Substitutions in a nanobody designed against a mycobacterial SnoaL-like domain protein

The target was a SnoaL-like domain protein from Mycobacteriaceae: MSTPQDNANTVHRYLEFVAKGQPDEIAALYADDATVEDPVGSEVHIGRQAIRGFYGNLENVQSRTEVKTLRALGHEVAFYWTLSIGGDEGGMTMDIISVMTFNDDGRIKSMKAYWTPENITQR

The starting nanobody, numbered sequentially along its chain, was: QLQLVESGGGLVQAGGSMRLSCAASGFIFYAELGWHRQAPGKQRELVAKISGGITDYDDSVKGRFTISRDNTKNTVYLQMNSLKVEDTAVYYCAAKQAYDPDGDPYWGQGTQVTVSS

Predicted structure:
Amino acid sequence: MSTPQDNANTVHRYLEFVAKGQPDEIAALYADDATVEDPVGSEVHIGRQAIRGFYGNLENVQSRTEVKTLRALGHEVAFYWTLSIGGDEGGMTMDIISVMTFNDDGRIKSMKAYWTPENITQR
Amino acid sequence: QLQLVESGGGLVQAGGSMRLSCAASGFIFYAELGWHRQAPGKQRELVAKISGGITDYDDSVKGRFTISRDNTKNTVYLQMNSLKVEDTAVYYCAAKQAYDPDGDPYWGQGTQVTVSS
Repeated sequence: MSTPQDNANTVHRYLEFVAKGQPDEIAALYADDATVEDPVGSEVHIGRQAIRGFYGNLENVQSRTEVKTLRALGHEVAFYWTLSIGGDEGGMTMDIISVMTFNDDGRIKSMKAYWTPENITQR
Repeated sequence: QLQLVESGGGLVQAGGSMRLSCAASGFIFYAELGWHRQAPGKQRELVAKISGGITDYDDSVKGRFTISRDNTKNTVYLQMNSLKVEDTAVYYCAAKQAYDPDGDPYWGQGTQVTVSS
């Protein structure tokens, strides 16, 4: 059975794969029947194949991820983090709140990301 | 403010090939990208679209045209093979942000493709 600490560790691993643009590794963290809603209000991606397709937009794009605050309770992790792409000039940063739920086996069951264009800062 | 600039159009003989490029200046990670075309006297029509690696094509171009994107260059391409005179049109790059489903698409200025017999 996956613990809150195990789930928090999976979130950190997820963010490492995001930073490296590795959609296959990201998709492998999800359950076969998992869902992704990113941002909330957009199309829900259902199942690992659809989720891999969604993360394909990140493939080979290098970024930096940083967790600002993270809370892992029960089978859920809520975290506030930033995604930065590009160098000092012409780059951008997104401020994102995400919630993941986890199955007993430690795979991600659902992910929701909360952000709007107002949360994007260009440098 | 997303801006789209098409290039690669021109004159080509029927049966030939051509590749169109669309460079984006702005955030496109969540965008559905596509190519549309408008022939003289006709309505603008969808040619191809790509979102999250999933592609969709109008029946008239299936097997001849390929849409792709290069995430590192913020660019979307349309490879056009086995061109026909009927493919003559102004081709427009389009982007629709998934996080703004009620918003209008962003459009480029267009690039002319002329296929001669």

All structures and outcomes described here were computed from models of the interface, and none was measured.

The first candidate carried Phe29→Leu in CDR1 of the binder. Phe29 lay against target Leu58 and made a backbone hydrogen bond to target Asn57. Predicted binding was essentially unchanged, and the starting design remained the parent sequence. Leucine kept both interactions and added packing against Asn57. Elsewhere, a backbone hydrogen bond to target Gly53 appeared while hydrogen bonds to target Asp38 and Gly56 were lost, so gains and losses may have cancelled.

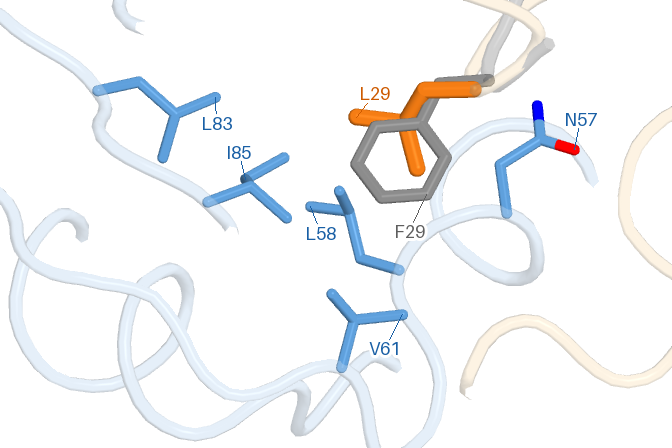
Phe29→Leu, with the old side chain in gray, the new one in orange, and target residues including Asn57, Leu58 and Val61 in blue. Dashes in these pictures mark polar contacts in a single prediction; the discussion ignores those that don't recur across predictions.

In CDR2, Gly53→Ser replaced a binder residue that only grazed Gly53 and Asn57 of a target helix. The candidate was a much better predicted binder and became the parent sequence. Ser53 formed a hydrogen bond to target Arg52 and a backbone-to-backbone hydrogen bond with target Gly53, and binder Ile54 settled against that same glycine. A helical glycine leaves the main chain exposed, and a small polar residue probably helped the loop sit closely against it.

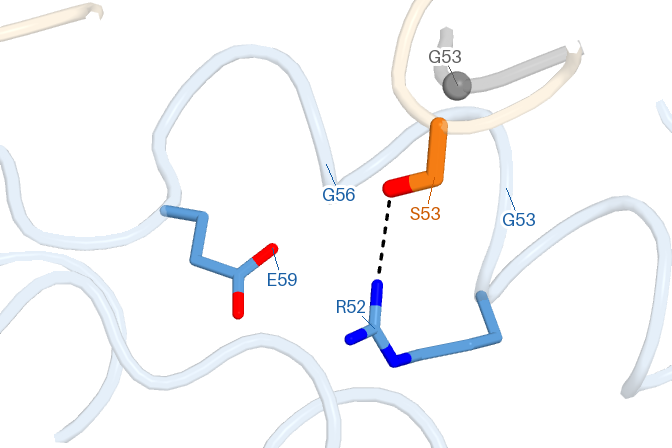
Binder Gly53→Ser beside target Arg52, Gly53, Gly56 and Glu59.

Ser53→Glu exchanged that serine, with its hydrogen bonds to target Arg52 and Gly53, for a longer, acidic residue. The calculation strongly disfavored it. No reliable binding arrangement emerged, so there were no contacts to interpret. Glutamate might in principle have paired with the arginine, but it may have been too long for such a close approach.

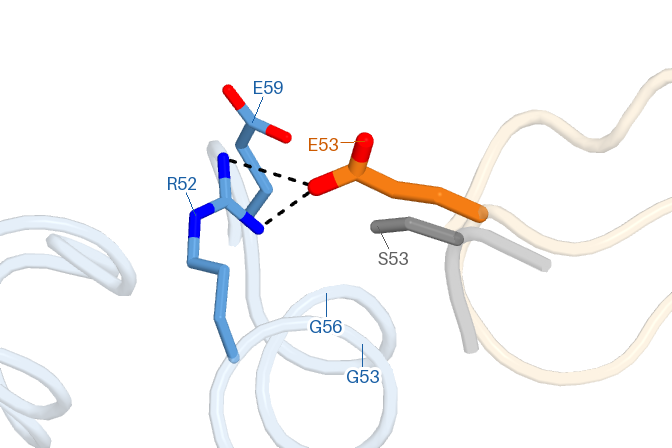
Ser53→Glu, shown with target Arg52, Gly53, Gly56 and Glu59.

Ala31→Lys altered a CDR1 residue that had only slight contact with target Asn57. Predicted binding was much weaker. The lysine formed a salt bridge with target Glu43, but the nanobody shifted. Binder Phe27 left target Met92, Met94 and Ile120, and binder Phe29 moved onto the latter two. The new charge pair apparently could not compensate for the disturbed hydrophobic packing.

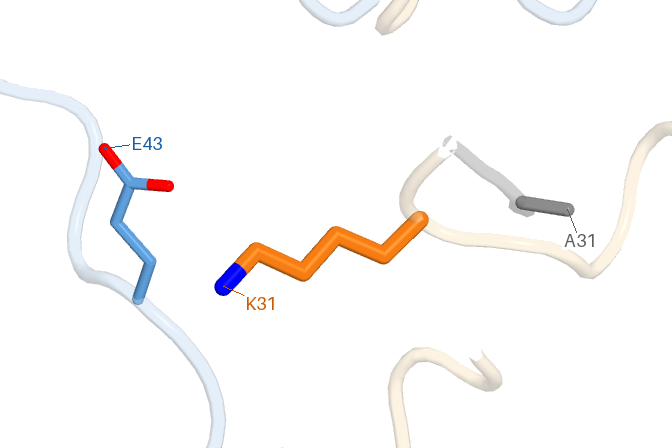
Ala31→Lys and target Glu43.

The next candidate, Ile54→Gln, changed the CDR2 residue that rested on target Gly53. It was a poorer predicted binder. Glutamine made no persistent contact with the target. The flat surface over a glycine likely suited a compact nonpolar side chain better than a flexible amide that is readily solvated by water.

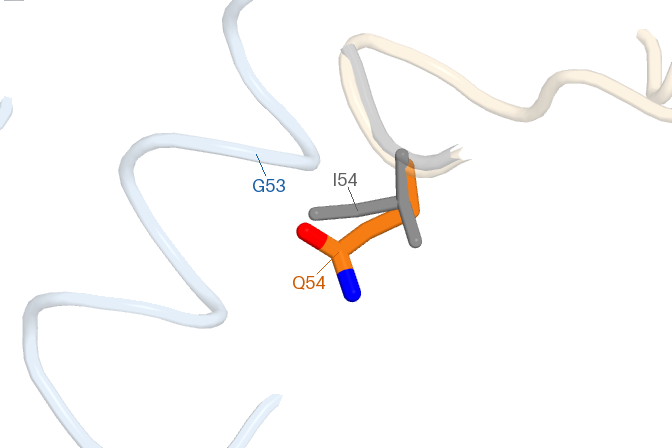
Ile54→Gln near target Gly53.

In CDR3, Tyr99→Leu removed an aromatic ring that lay against target Trp115 and Pro117. The substitution was expected to reduce affinity. Leucine still reached both residues and also touched target Pro39 and Thr116, while binder Phe27 lost contact with target Met94. Aromatic rings pair well with tryptophan and proline, and touching more neighbors with an aliphatic side chain probably did not replace that fit.

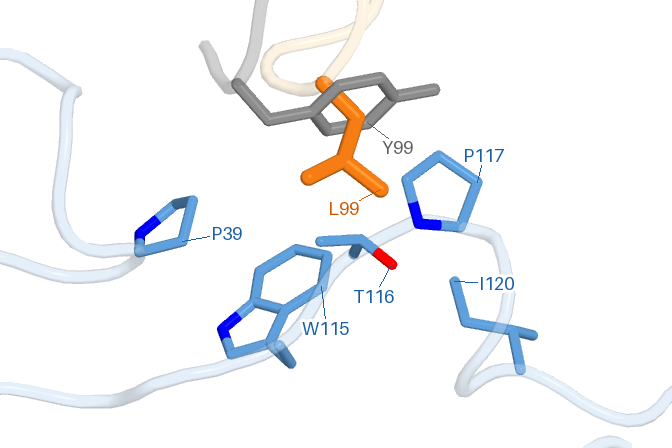
Tyr99→Leu among target Pro39, Trp115, Thr116 and Pro117.

Tyr30→Val shortened a CDR1 side chain that hydrogen-bonded to target Asp38 and leaned on Asp38, Phe54 and Trp115. It was predicted to be highly damaging. Valine retained only a faint contact with target Asn57, and binder Phe27 came away from target Met94 and Ile120. Valine could not reach the tyrosine's partners, and its branching next to the backbone may also have distorted the loop.

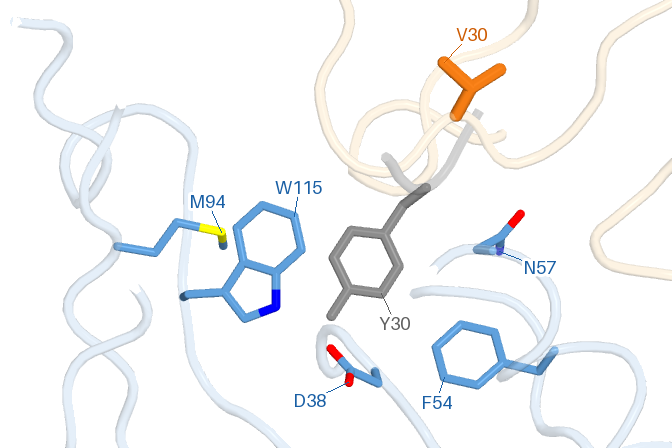
Tyr30→Val with target Asp38, Phe54, Asn57 and Trp115.

Gly52→His introduced a ring where CDR2 skimmed target Gly53, Phe54, Gly56 and Asn57. This candidate was a much poorer predicted binder. Histidine pressed against target Gly53 and Phe54 and hydrogen-bonded to Asn57, but the nanobody moved, and binder Ser53 lost its hydrogen bonds to target Arg52 and Gly53. The added bulk seems to have pushed the loop out of its position on the helix.

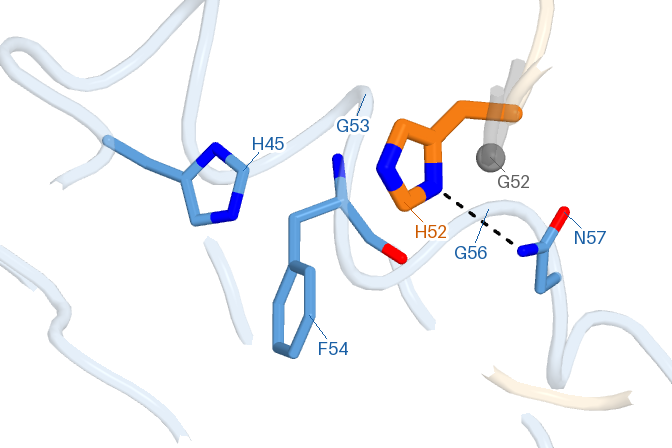
Gly52→His alongside target Gly53, Phe54, Gly56 and Asn57.

Ser53→Gln put a neutral amide in place of the serine bonded to target Arg52 and Gly53. Predicted binding was far weaker, and the nanobody could not be placed on the target with any certainty. Since glutamine resembles glutamate in size but has no charge, the result suggested that length was the difficulty they shared.

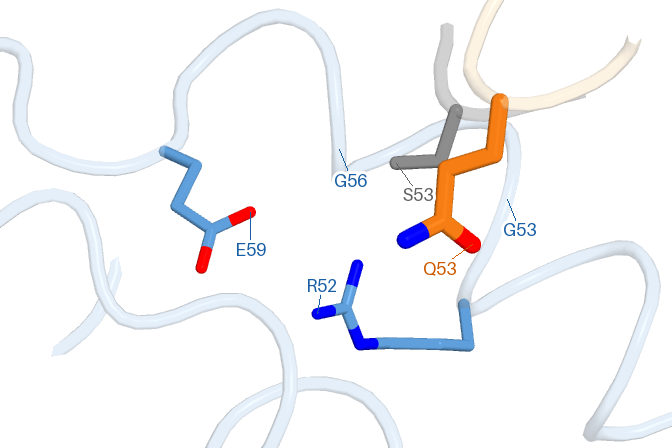
Ser53→Gln, with target Arg52, Gly53, Gly56 and Glu59 drawn.

Phe27→Lys changed the CDR1 residue that covered the hydrophobic patch formed by target Met92, Met94 and Ile120. The calculation disfavored it. Of those partners, lysine kept only Met92, although binder Tyr30 gained a contact with target Asn57. Methionine side chains mold well around aromatic rings, and a narrow chain with a charged tip was probably a poor cover for this surface.

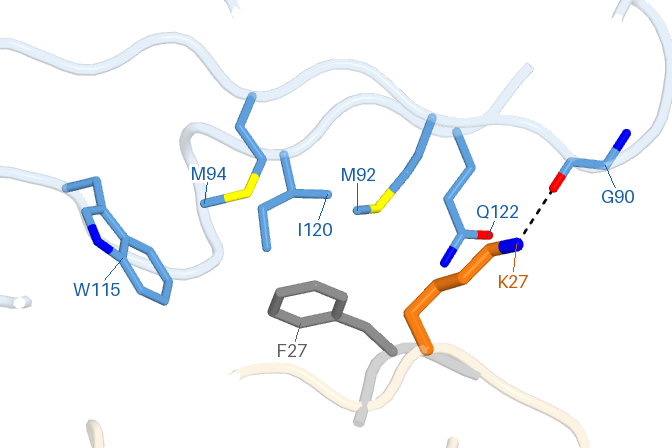
Phe27→Lys with target residues including Met92, Met94, Trp115 and Ile120.

Gly52→Ser made a smaller addition to the binder glycine that brushed the target helix between Gly53 and Asn57. It was expected to reduce affinity sharply. Serine made only marginal contacts, while binder Ser53 lost its hydrogen bonds and binder Ile54 lifted off target Gly53. Taken with the histidine result, this implied that the close fit of CDR2 left no room for a side chain at position 52, or needed a backbone shape that glycine adopts most easily.

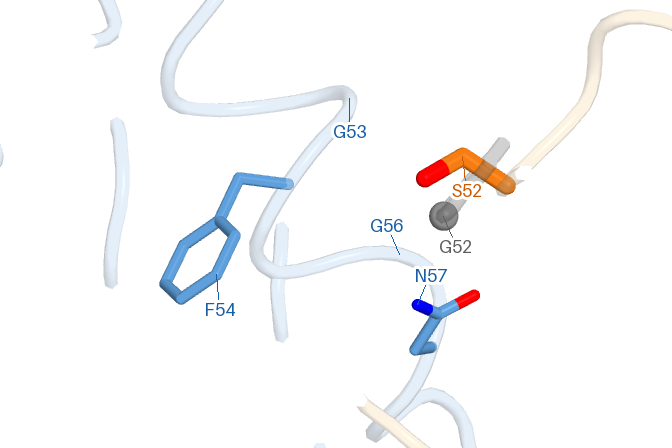
Gly52→Ser next to target Gly53, Phe54, Gly56 and Asn57.

With Ser53→Arg, a long, basic residue replaced the serine that bonded to target Arg52 and Gly53. The candidate was strongly disfavored, and the model gave no dependable placement of the binder. Repulsion from target Arg52 may have contributed, but acidic, neutral and basic side chains had now all fared badly here, which made size the simpler explanation.

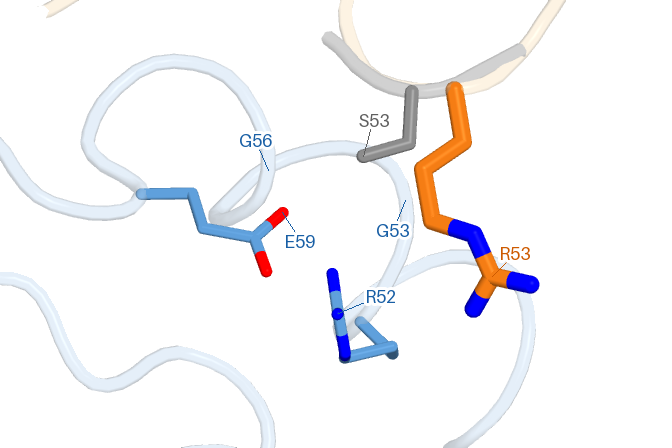
Ser53→Arg in the vicinity of target Arg52, Gly53, Gly56 and Glu59.

Tyr30→Gly removed the whole side chain that hydrogen-bonded to target Asp38 and contacted target Phe54 and Trp115. The substitution was predicted to be advantageous, and it joined Ser53 in the parent sequence. Glycine only grazed target Asn57, binder Phe29 lost a contact with target Ile85, and binder Ser53 lost its hydrogen bond to target Arg52. The contacts therefore did not explain the gain. One possibility is that glycine let CDR1 relax into a conformation that neither tyrosine nor valine allowed.

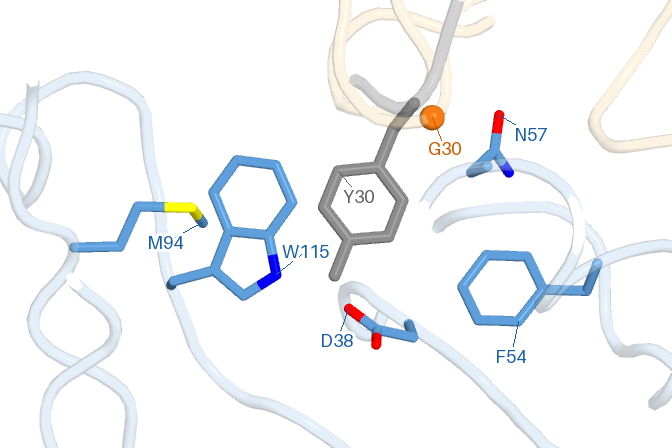
Tyr30→Gly, shown with target Asp38, Phe54, Asn57 and Trp115.

On this background, Ala31→Ser added a hydroxyl to a residue in light contact with target Asn57. Predicted binding was weaker. Serine touched Asn57 just as lightly and no other contact changed, so the interface offered no clear cause.

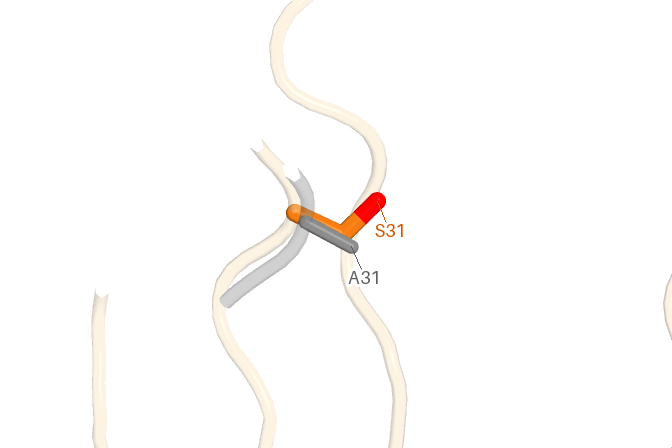
Ala31→Ser, with no target residue near enough to be drawn.

Phe29→Leu was then made in the parent sequence containing Gly30 and Ser53, where Phe29 rested against target Asn57. The candidate was a better predicted binder, and Leu29 was carried forward. Leucine kept the contact with Asn57 and also reached target Leu58, suggesting that the smaller side chain fitted the helix more closely. The same substitution had been neutral in the starting design, so its value appeared to depend on the surrounding loop residues.

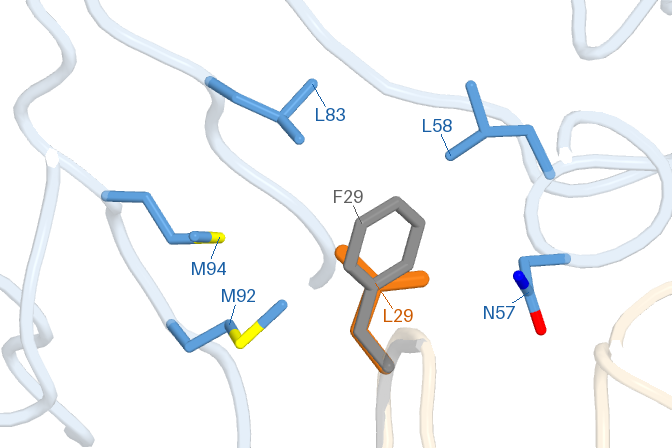
Phe29→Leu with target Asn57, Leu58, Leu83, Met92 and Met94.

Tyr99→Val placed a short, branched residue where the CDR3 tyrosine met target Trp115 and Pro117. It was predicted to be very damaging. Valine still contacted both, along with target Pro39, so the identity of its neighbors did not account for the loss. Both aliphatic replacements had fallen short of tyrosine, which pointed to the broad face of the ring as the useful feature.

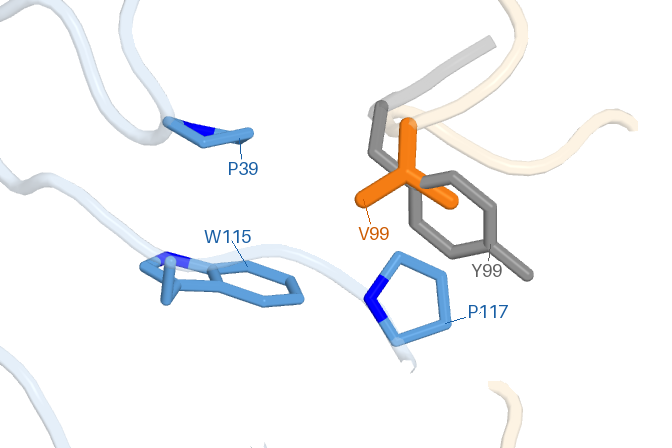
Tyr99→Val beside target Pro39, Trp115 and Pro117.

Gly30→Lys gave a long, charged side chain to a position that had only slight contact with target Asn57. The result was a much poorer predicted binder. Lysine formed a salt bridge with target Asp38 and lay along target Phe54 and Trp115, while binder Leu29 lost its contact with Asn57. The cost of partly burying a charge, together with the loss of glycine's flexibility, may have outweighed the salt bridge.

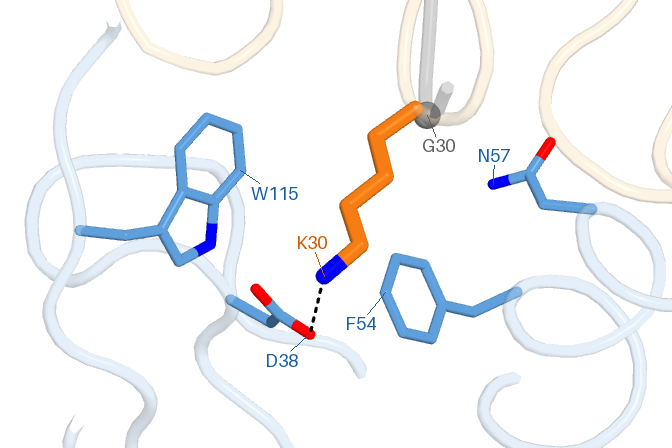
Gly30→Lys among target Asp38, Phe54, Asn57 and Trp115.

Gly30→Phe put an aromatic ring on the same glycine at the edge of target Asn57. It was expected to reduce affinity. The ring made broad contact with target Phe54, Asn57, Leu58, Met94 and Trp115, but binder Leu29 again came away from Asn57. The target could evidently accommodate a large residue here, though seemingly at the expense of how the rest of CDR1 was seated.

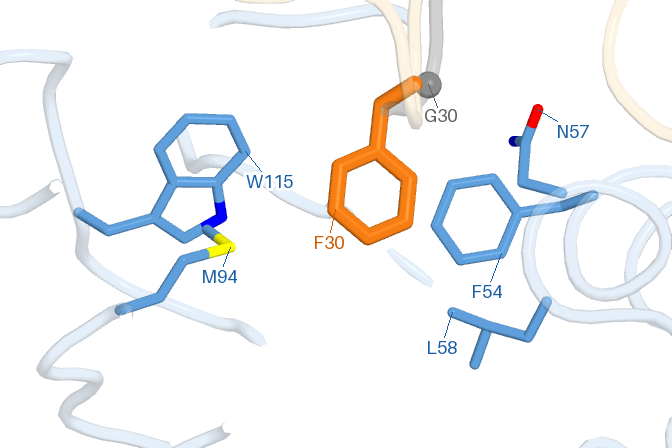
Gly30→Phe with target Phe54, Asn57, Leu58, Met94 and Trp115.

Gly26→Ala added a methyl group to a CDR1 residue that lightly touched target Gln122. Predicted binding was much weaker. Alanine had no lasting contact with the target, and the adjacent binder Phe27 left target Met94, Trp115 and Ile120 and met Ile85 instead. The glycine probably permitted a backbone turn that directed Phe27 into its hydrophobic patch.

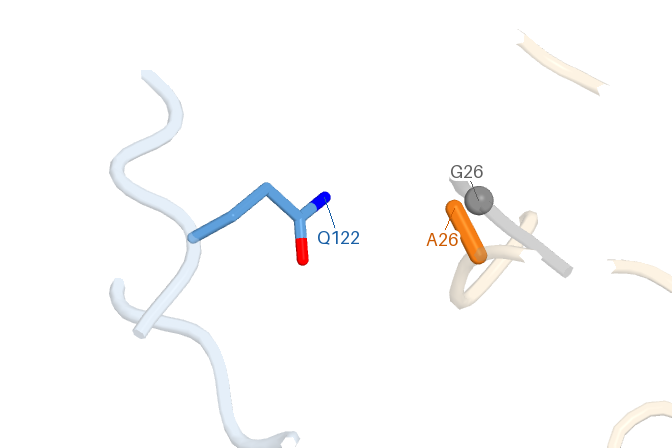
Gly26→Ala and target Gln122.

The best design overall combined Phe29→Leu + Tyr30→Gly + Gly53→Ser. It was a much better predicted binder than the starting nanobody, and its interface was modelled with confidence.

Its sequence was: QLQLVESGGGLVQAGGSMRLSCAASGFILGAELGWHRQAPGKQRELVAKISGSITDYDDSVKGRFTISRDNTKNTVYLQMNSLKVEDTAVYYCAAKQAYDPDGDPYWGQGTQVTVSS

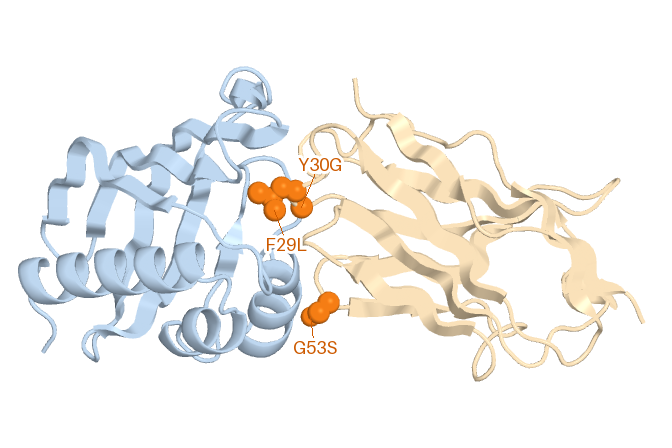
The whole final complex, with the target in pale blue, the binder in pale orange, and the side chains that differ from the start as orange spheres.

For this target, the predictions favored aromatic residues at binder positions 27 and 99 and a close fit along the target helix from Arg52 to Leu58. Binder Phe27 covered target Met92, Met94, Trp115 and Ile120, and binder Tyr99 lay against target Trp115 and Pro117. Along the helix, the preferred binder residues were a small polar Ser53, bonded through its backbone to target Gly53, a nonpolar Ile54 over the same glycine, and Leu29 against target Asn57 and Leu58. The binder's framework also took part, although it was never varied. Arg69 hydrogen-bonded to target Asn57, Asn71 bonded to the backbone of target Gly56, Asn57 and Glu59 and touched Val61, and Thr72 rested on target Asn60.

The calculations also favored glycine at binder positions 26, 30 and 52 and alanine at 31, residues that made little contact themselves but probably allowed their neighbors to fit. They argued against enlarging any of these, and against long side chains at 53, glutamine at 54, lysine at 27 and aliphatic residues at 99. New salt bridges to target Asp38 or Glu43, and extra packing from a bulky residue, came with weaker predicted binding when they displaced contacts that the loops already made.